# Shaping a minibinder against a GGDEF domain-containing protein

The target was a GGDEF domain-containing protein from Actinomycetota.

Target sequence, possibly a single domain: MALRIGDEIALVIIKKASKAWLIMTSFDSSSFDRLTGLMTPVYFYESLSRLRSWAQRSDNPVTLIAINLKDLSDDQLLEVARELNSELRGGDLLARMAPKRFLLALVADQLGARQFLFRITNKIKEASNYQLIELSPSKDLAEALSEIDI

Starting minibinder: SKDMKLFKRIIRKLYKMSKEQRIKFLSRHVAIMAKFGRLEIAKEFAPLMLELIDAFKANPGLYEAYMAEEDDEEEEDENMSPALRAAIEDLIDQ

Here is the predicted structure of the unmutated complex.
């Protein structure tokens, strides 16, 4: 098939679009968990530090929720991750901290975080328990994180 | 590769849409990618896809040739996380 002048332009666009697609969808194991696509612990803590700095300057509350899971298959774990992601807002953070432990940071006070928790407990039956800690403006971040580190 | 097969599924979906529908689909795609930390590259990708579909509509023979050539690809490593793949597939199936 002979190429037309328009074919050359289209082929350049294909190359650019496919390159952007591969970059956009490539896995970053330092930032994201291979199985779930959730943040890794390192990336979560970096993101939380930035979120906390913003929250203190903007007078916004932040609340952490730790979710401990039952023994789940990979498919079940993926479904839990997908359900949690669907409930998050643009500023919220979600990470996989251990094989059976998720950690969220919500831009919300304790009341708003408990309302979120109520919604997800109706959808996610695979959790064994939850821990909730509001980050007051004066609370040291390292101290707060040690309270949920089990 | 499986990642490129998914790319072609998006192309096929968009090719069947009106321009208004393509813009809406790609806006939702950008929102999904933002949740996976890919906002900046997704904002570059979306206009490229609009241009690509316009070019394919102007040259349907090229579209058909491009969509047919993936039949010969050998199995390669999949670089996309299962969660991201699922989110994209959910979008396509809407």
């Amino acid at each position: 098939m002979a190429l037309r002048i328009g074919d050359e332009i289209a082929l350049v666009i294909i190359k650019k679009a496919s390159k952007a697609w591969l970059i956009m969808t490539s896995f970053d194991s330092s930032s994201f968990d291979r199985l779930t696509g959730l943040m890794t612990p390192v990336y979560f803590y970096e993101s939380l530090s930035r979120l906390r700095s913003w929250a203190q300057r903007s007078d916004n509350p932040v609340t952490l929720i730790a979710i401990n899971l039952k023994d789940l298959s990979d498919d079940q774990l993926l479904e839990v991750a997908r359900e949690l992601n669907s409930e998050l807002r643009g500023g919220d953070l979600l990470a996989r901290m251990a094989p059976k432990r998720f950690l969220l940071a919500l831009v919300a006070d304790q009341l708003g975080a408990r309302q979120f928790l109520f919604r997800i407990t109706n959808k996610i039956k695979e959790a064994s328990n939850y821990q909730l800690i509001e980050l007051s403006p004066s609370k040291d971040l390292a101290e707060a994180l040690s309270e949920i580190d089990i | 590769s499986k990642d490129m097969k998914l790319f072609k599924r998006i192309i096929r979906k968009l090719y069947k849409m009106s321009k208004e529908q393509r813009i809406k689909f790609l806006s939702r795609h950008v929102a999904i990618m933002a949740k996976f930390g890919r906002l900046e590259i997704a904002k570059e990708f979306a206009p490229l896809m609009l241009e690509l579909i316009d070019a394919f509509k102007a040259n349907p023979g090229l579209y058909e040739a491009y969509m047919a050539e993936e039949d010969d690809e050998e199995e390669e490593d999949e670089n996309m996380s299962p969660a991201l793949r699922a989110a994209i597939e959910d979008l396509i199936d809407q």

All structures and outcomes here were computed, so gains and losses reflect predictions rather than measured affinities.

## Helix 2, its loop and the neighbouring helices

The first candidate, I32W in the binder's helix 2, left the prediction essentially unchanged. Neither isoleucine nor the larger tryptophan made steady contact with the target, and the starting design remained the incumbent.

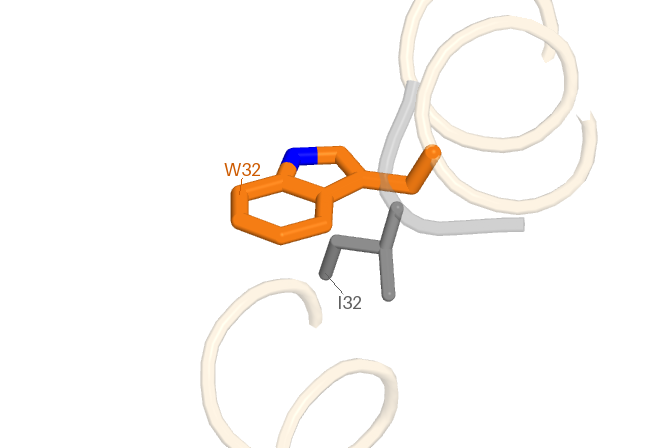
I32W, with the old side chain gray and the new one orange; target residues, blue in these close-ups, are too distant to appear here. Throughout, dashed lines are the polar contacts of just the one model drawn; the text counts only contacts that most of the models share.

F36Y, in the loop after helix 2, was also a predicted tie and was set aside. The binder's Phe36 had grazed target Phe32 and Gly37. Tyrosine brushed target Thr36 and Asn85 as well, but its added hydroxyl secured no firm contact.

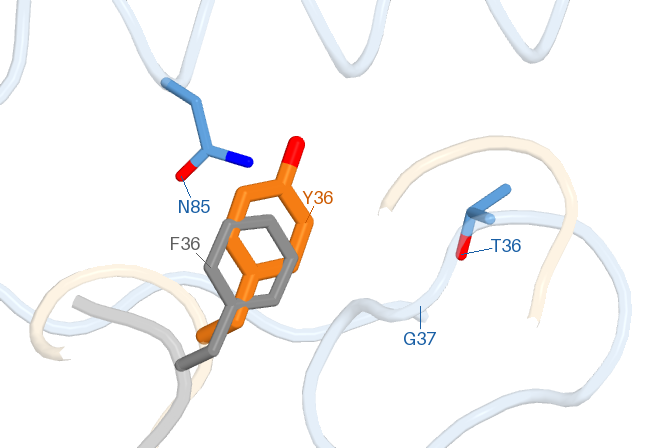
F36Y beside target Thr36, Gly37 and Asn85.

F36P/L48E/M80I brought a large predicted loss, and the candidate could not be placed reliably on the target. In the incumbent, Leu48 of helix 3 lay against target Lys16 and Ala17, while loop residue Met80 met target Trp21 and Thr25. Burying a charge, reshaping Met80 or stiffening the loop at 36 could each have hurt.

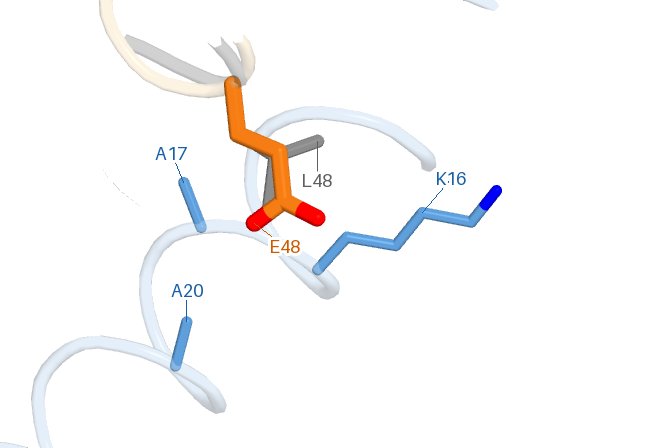
L48E laid onto the incumbent's pose, near target Lys16, Ala17 and Ala20.

A predicted loss followed F7M/K35S/A42I, again with an uncertain binding position. The binder's Lys35 and Ala42 had only skimmed the target, whereas Phe7 in helix 1 rested on target Ala17, Ser18 and Trp21. Removing that aromatic ring is a plausible cause, though it was not tested alone.

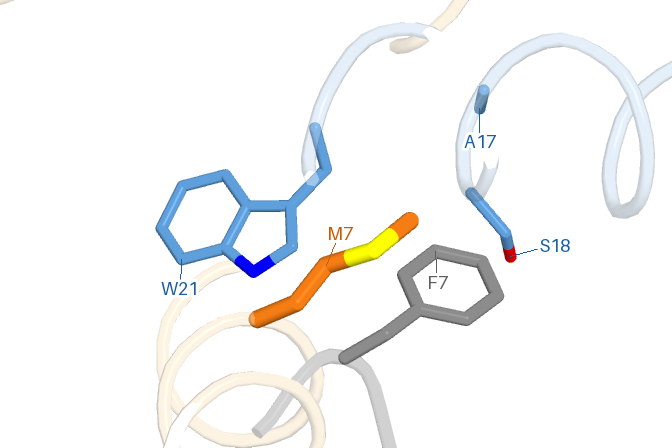
F7M with target Ala17, Ser18 and Trp21.

K35P/F36Y/A83G gave a predicted gain and became the incumbent. The loop that had only grazed the target now settled onto it, with Pro35 against target Asn85 and Leu88, and Tyr36 against target Gly37, Leu38 and Asn85. Nearby, binder Ile32 and Gly37 made backbone hydrogen bonds to target Asn85 and Tyr43, respectively, and binder Ala34 reached target Gly90.

In helix 5, Gly83 traded alanine's contact with target Thr36 for a backbone hydrogen bond to target Leu35. The binder also gave up contacts with target Ser26 and Leu78. Proline may have set the loop's shape while glycine allowed a closer approach, but no single replacement can take the credit.

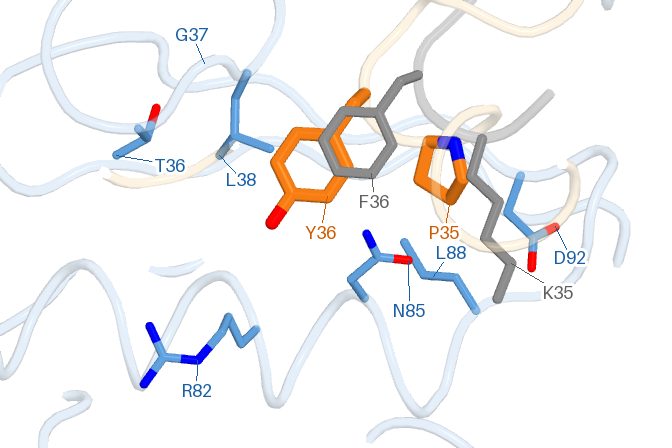
F36Y and K35P among target Gly37, Leu38, Asn85 and Leu88.

## Along the target helix from Ile13 to Thr25

H29F in helix 2 made no appreciable predicted difference and was not kept. Phenylalanine preserved histidine's contact with target Met24 and also reached target Trp21, so an added hydrophobic contact was not enough to improve the design.

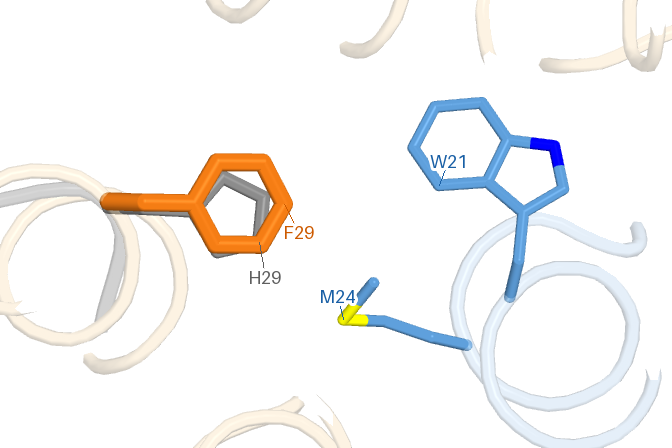
H29F next to target Trp21 and Met24.

With I41T in helix 3 came a predicted gain and a new incumbent. Isoleucine had touched target Ala20, Ile23 and Met24, while the smaller, more polar threonine kept only Met24. Binder Arg38 lost its packing against that methionine, and binder Pro35 gained a backbone hydrogen bond with target Leu94. Less bulk may have let the adjoining loop sit better.

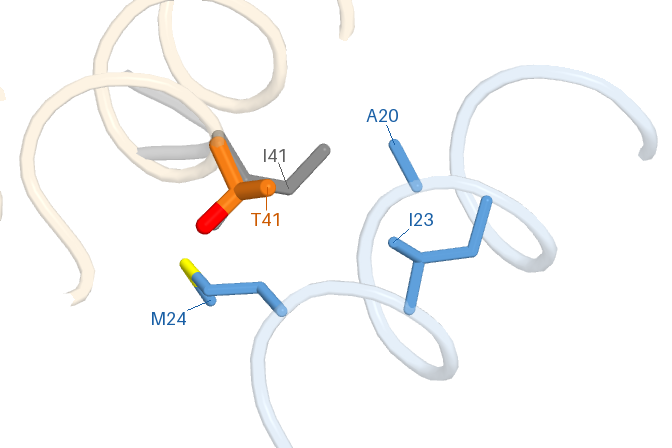
I41T facing target Ala20, Ile23 and Met24.

Y66K in helix 4 was neutral in the prediction, so the incumbent stayed. Lysine lay against target Ile14 as tyrosine had, presumably using the hydrocarbon part of its side chain. Binder Arg38 regained its packing with target Met24, while the bond to target Leu94 disappeared.

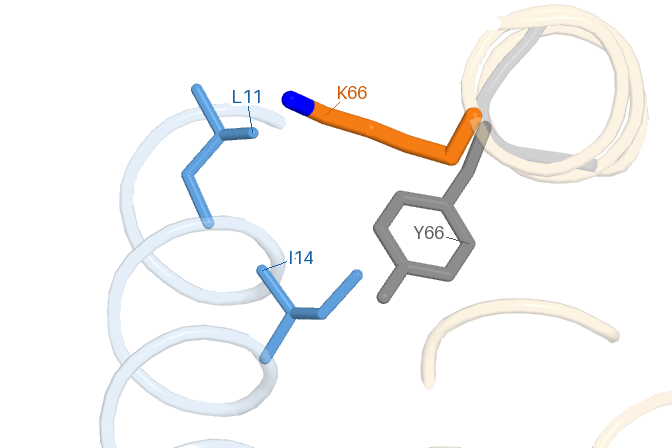
Y66K near target Leu11 and Ile14.

## The loop at 35–36 and helices 3 and 5

Y36W/M49L/L52V produced a large predicted loss. Trp36 met target Thr36 and Gly37 but gave up Leu38 and Asn85, and binder Pro82 left target Leu35. In helix 3, Leu49 lost methionine's faint touch on target Ala17, while Val52 still reached target Ile13 and Ile14. The bulky indole may have fitted poorly, although the other replacements could share the blame.

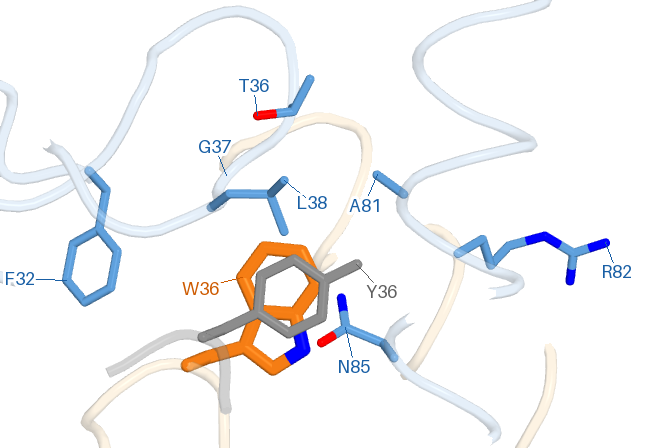
Y36W amid target Thr36, Gly37, Leu38 and Asn85.

L84F in helix 5 caused a large predicted loss on its own. Like leucine, phenylalanine contacted target Thr25 and made a backbone hydrogen bond with target Thr36. The bond to target Leu94 vanished, but that had also happened harmlessly with Y66K. The contacts do not explain this result; perhaps the rigid ring suited the space less well.

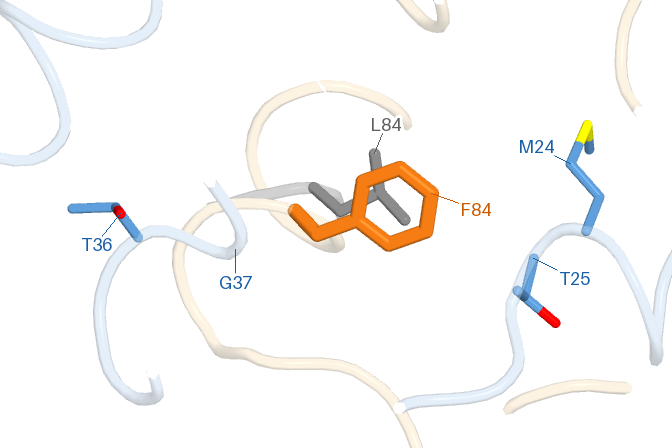
L84F with target Met24, Thr25, Thr36 and Gly37.

For M49W, too, the predicted loss was large. Where methionine had grazed target Ala17, tryptophan leaned on target Trp21. Despite other new contacts, helix 2 lost its links from His29, Ile32 and Ala34 to target Met24, Asn85 and Gly90, respectively. Making room for the large ring seems to have disturbed the fit elsewhere.

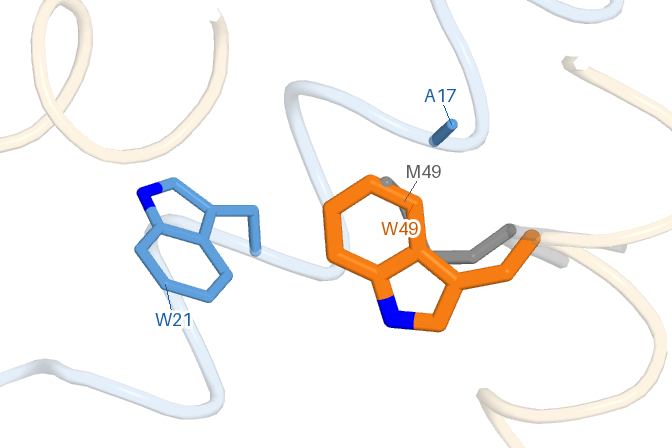
M49W beside target Ala17 and Trp21.

T41N/G83E/D90E led to a large predicted loss. Asn41 still touched target Met24, but in helix 5, Glu83 lacked glycine's backbone bond to target Leu35 and Glu90 lacked aspartate's salt bridge to target Arg82. The binder's 32–35 stretch also shed contacts. A charged side chain at 83 may have blocked a close backbone approach, though its effect was not isolated.

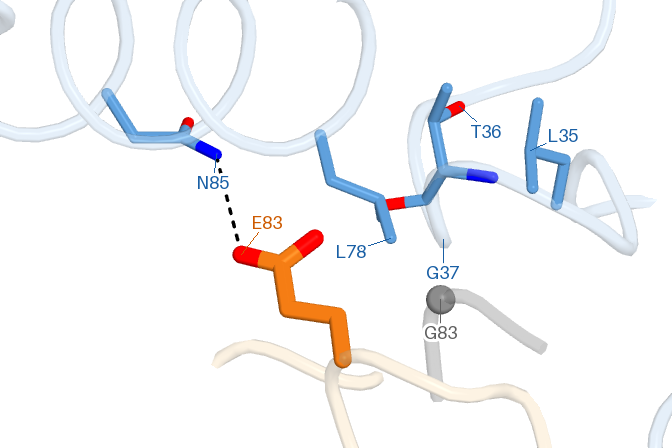
G83E near target Leu35, Thr36 and Gly37.

The candidate F7V/P35L/Y66F likewise showed a large predicted loss. Val7 retained target Trp21 but no longer reached Ala17 or Ser18. Leu35 kept target Asn85 and Leu88 and added Asp92, yet lost the backbone bond to Leu94, while Phe66 stayed on target Ile14. The shorter side chain at 7 and a looser loop are both reasonable suspects.

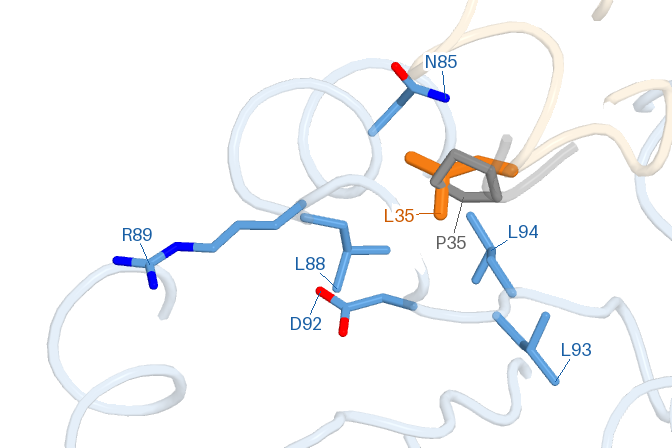
P35L among target Asn85, Leu88, Asp92 and Leu94.

## Around target Met24, Asn85 and Ile14

H29F/I32W/Y66K delivered a predicted gain and was carried forward. Phe29 and Lys66 preserved the contacts with target Met24 and Ile14. Trp32 kept the backbone bond to target Asn85 and newly rested against Ser86.

Each replacement had been neutral alone, but I32W had been tried before the neighbouring loop engaged the target. Its ring may only now have had a surface within reach, or the replacements may have helped jointly.

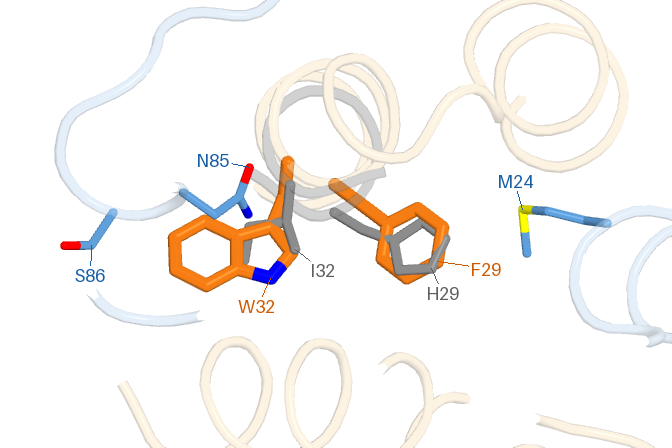
I32W and H29F with target Met24, Asn85 and Ser86.

L6M/R38L/F45Y resulted in a large predicted loss and no dependable model of the complex. In the incumbent, Leu6 touched target Trp21, and Arg38 lay against target Met24 and Phe32 while hydrogen bonding to the backbone of target Gly37. Leucine cannot supply that side-chain bond. Binder Phe45 sat among target Ala20, Trp21 and Met24, where a hydroxyl might be costly to bury. These effects could not be separated.

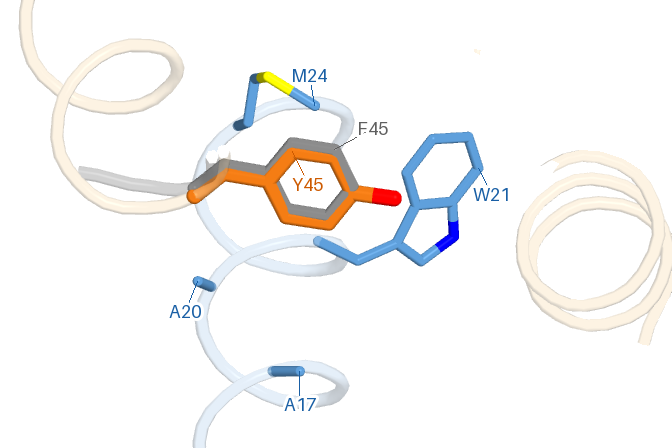
F45Y laid onto the incumbent's pose, by target Ala17, Ala20, Trp21 and Met24.

Y36M earned a predicted gain and took over as the incumbent. Methionine held on to target Leu38 and Asn85 while dropping the contact with target Gly37, and binder Arg38 lost its packing against target Met24. A flexible chain may fit this spot better than a ring, which would agree with the tie between phenylalanine and tyrosine and with the losses of the candidates carrying tryptophan or proline.

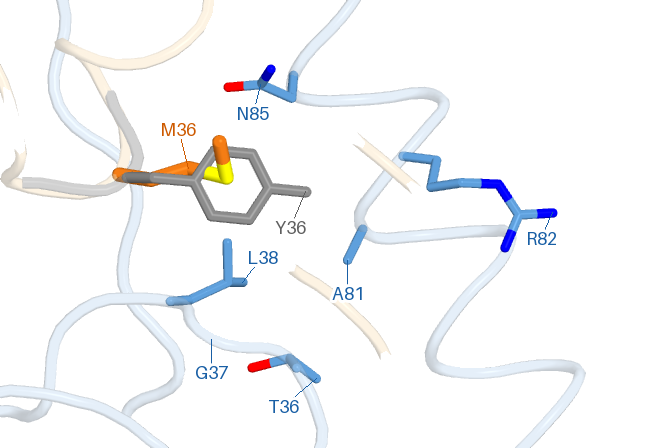
Y36M beside target Gly37, Leu38 and Asn85.

L52M in helix 3 yielded neither a predicted gain nor a loss and was not adopted. Methionine kept target Ile14 and exchanged Ile13 for Ala17. Binder Phe7 lost target Ala17, while binder Leu62 picked up target Ile14, suggesting that hydrophobic packing was merely redistributed.

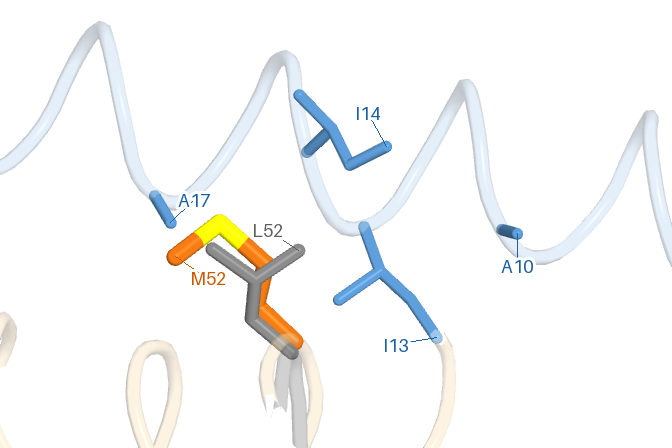
L52M with target Ala10, Ile13, Ile14 and Ala17.

## The whole interface

The best design carried H29F/I32W/K35P/F36M/I41T/Y66K/A83G. It showed a large predicted gain over the start, and its interface was modelled with confidence.

Final sequence: SKDMKLFKRIIRKLYKMSKEQRIKFLSRFVAWMAPMGRLETAKEFAPLMLELIDAFKANPGLYEAKMAEEDDEEEEDENMSPGLRAAIEDLIDQ

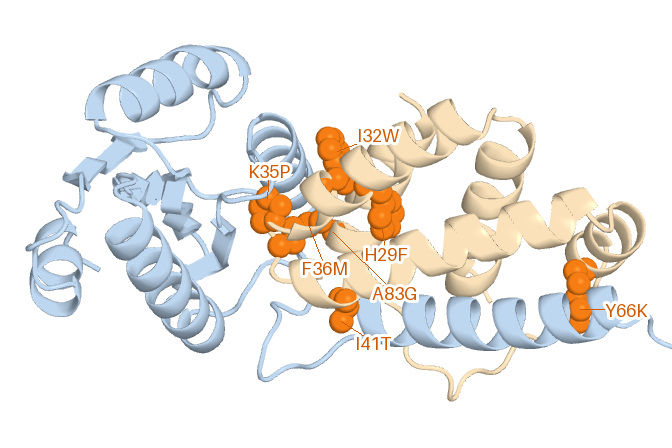
The final complex, with the target pale blue, the binder pale orange and side chains that differ from the start as orange spheres.

The predictions favor a largely hydrophobic binder face along the target helix bearing Ile14, Trp21 and Met24. Binder Leu6, Phe7, Ile10, Phe45, Met80 and Ile88 surrounded the tryptophan, with Leu48, Leu52 and Phe56 continuing along the helix. Most of these were never varied alone, so their individual importance is inferred. On this face, threonine was preferred to isoleucine at 41, while 52 tolerated methionine and 66 tolerated lysine.

They also favor a close-fitting loop against target Leu38, Asn85 and Leu88, with binder Pro35, a flexible Met36 and Trp32 just upstream. In helix 5, the favored pattern was Gly83 for a backbone bond to target Leu35, Leu84 against target Thr25, and Asp90 paired with target Arg82.

The clearest things to avoid in the binder are tryptophan at 49 and phenylalanine at 84, each enough for a large predicted loss. Combined replacements argue more tentatively against removing Phe7, Pro35 or Arg38, putting tryptophan at 36, or placing glutamate at 48 or 83. Overall, the predictions favor side chains that let the helices and the loop sit on the target together, even at the cost of a local contact.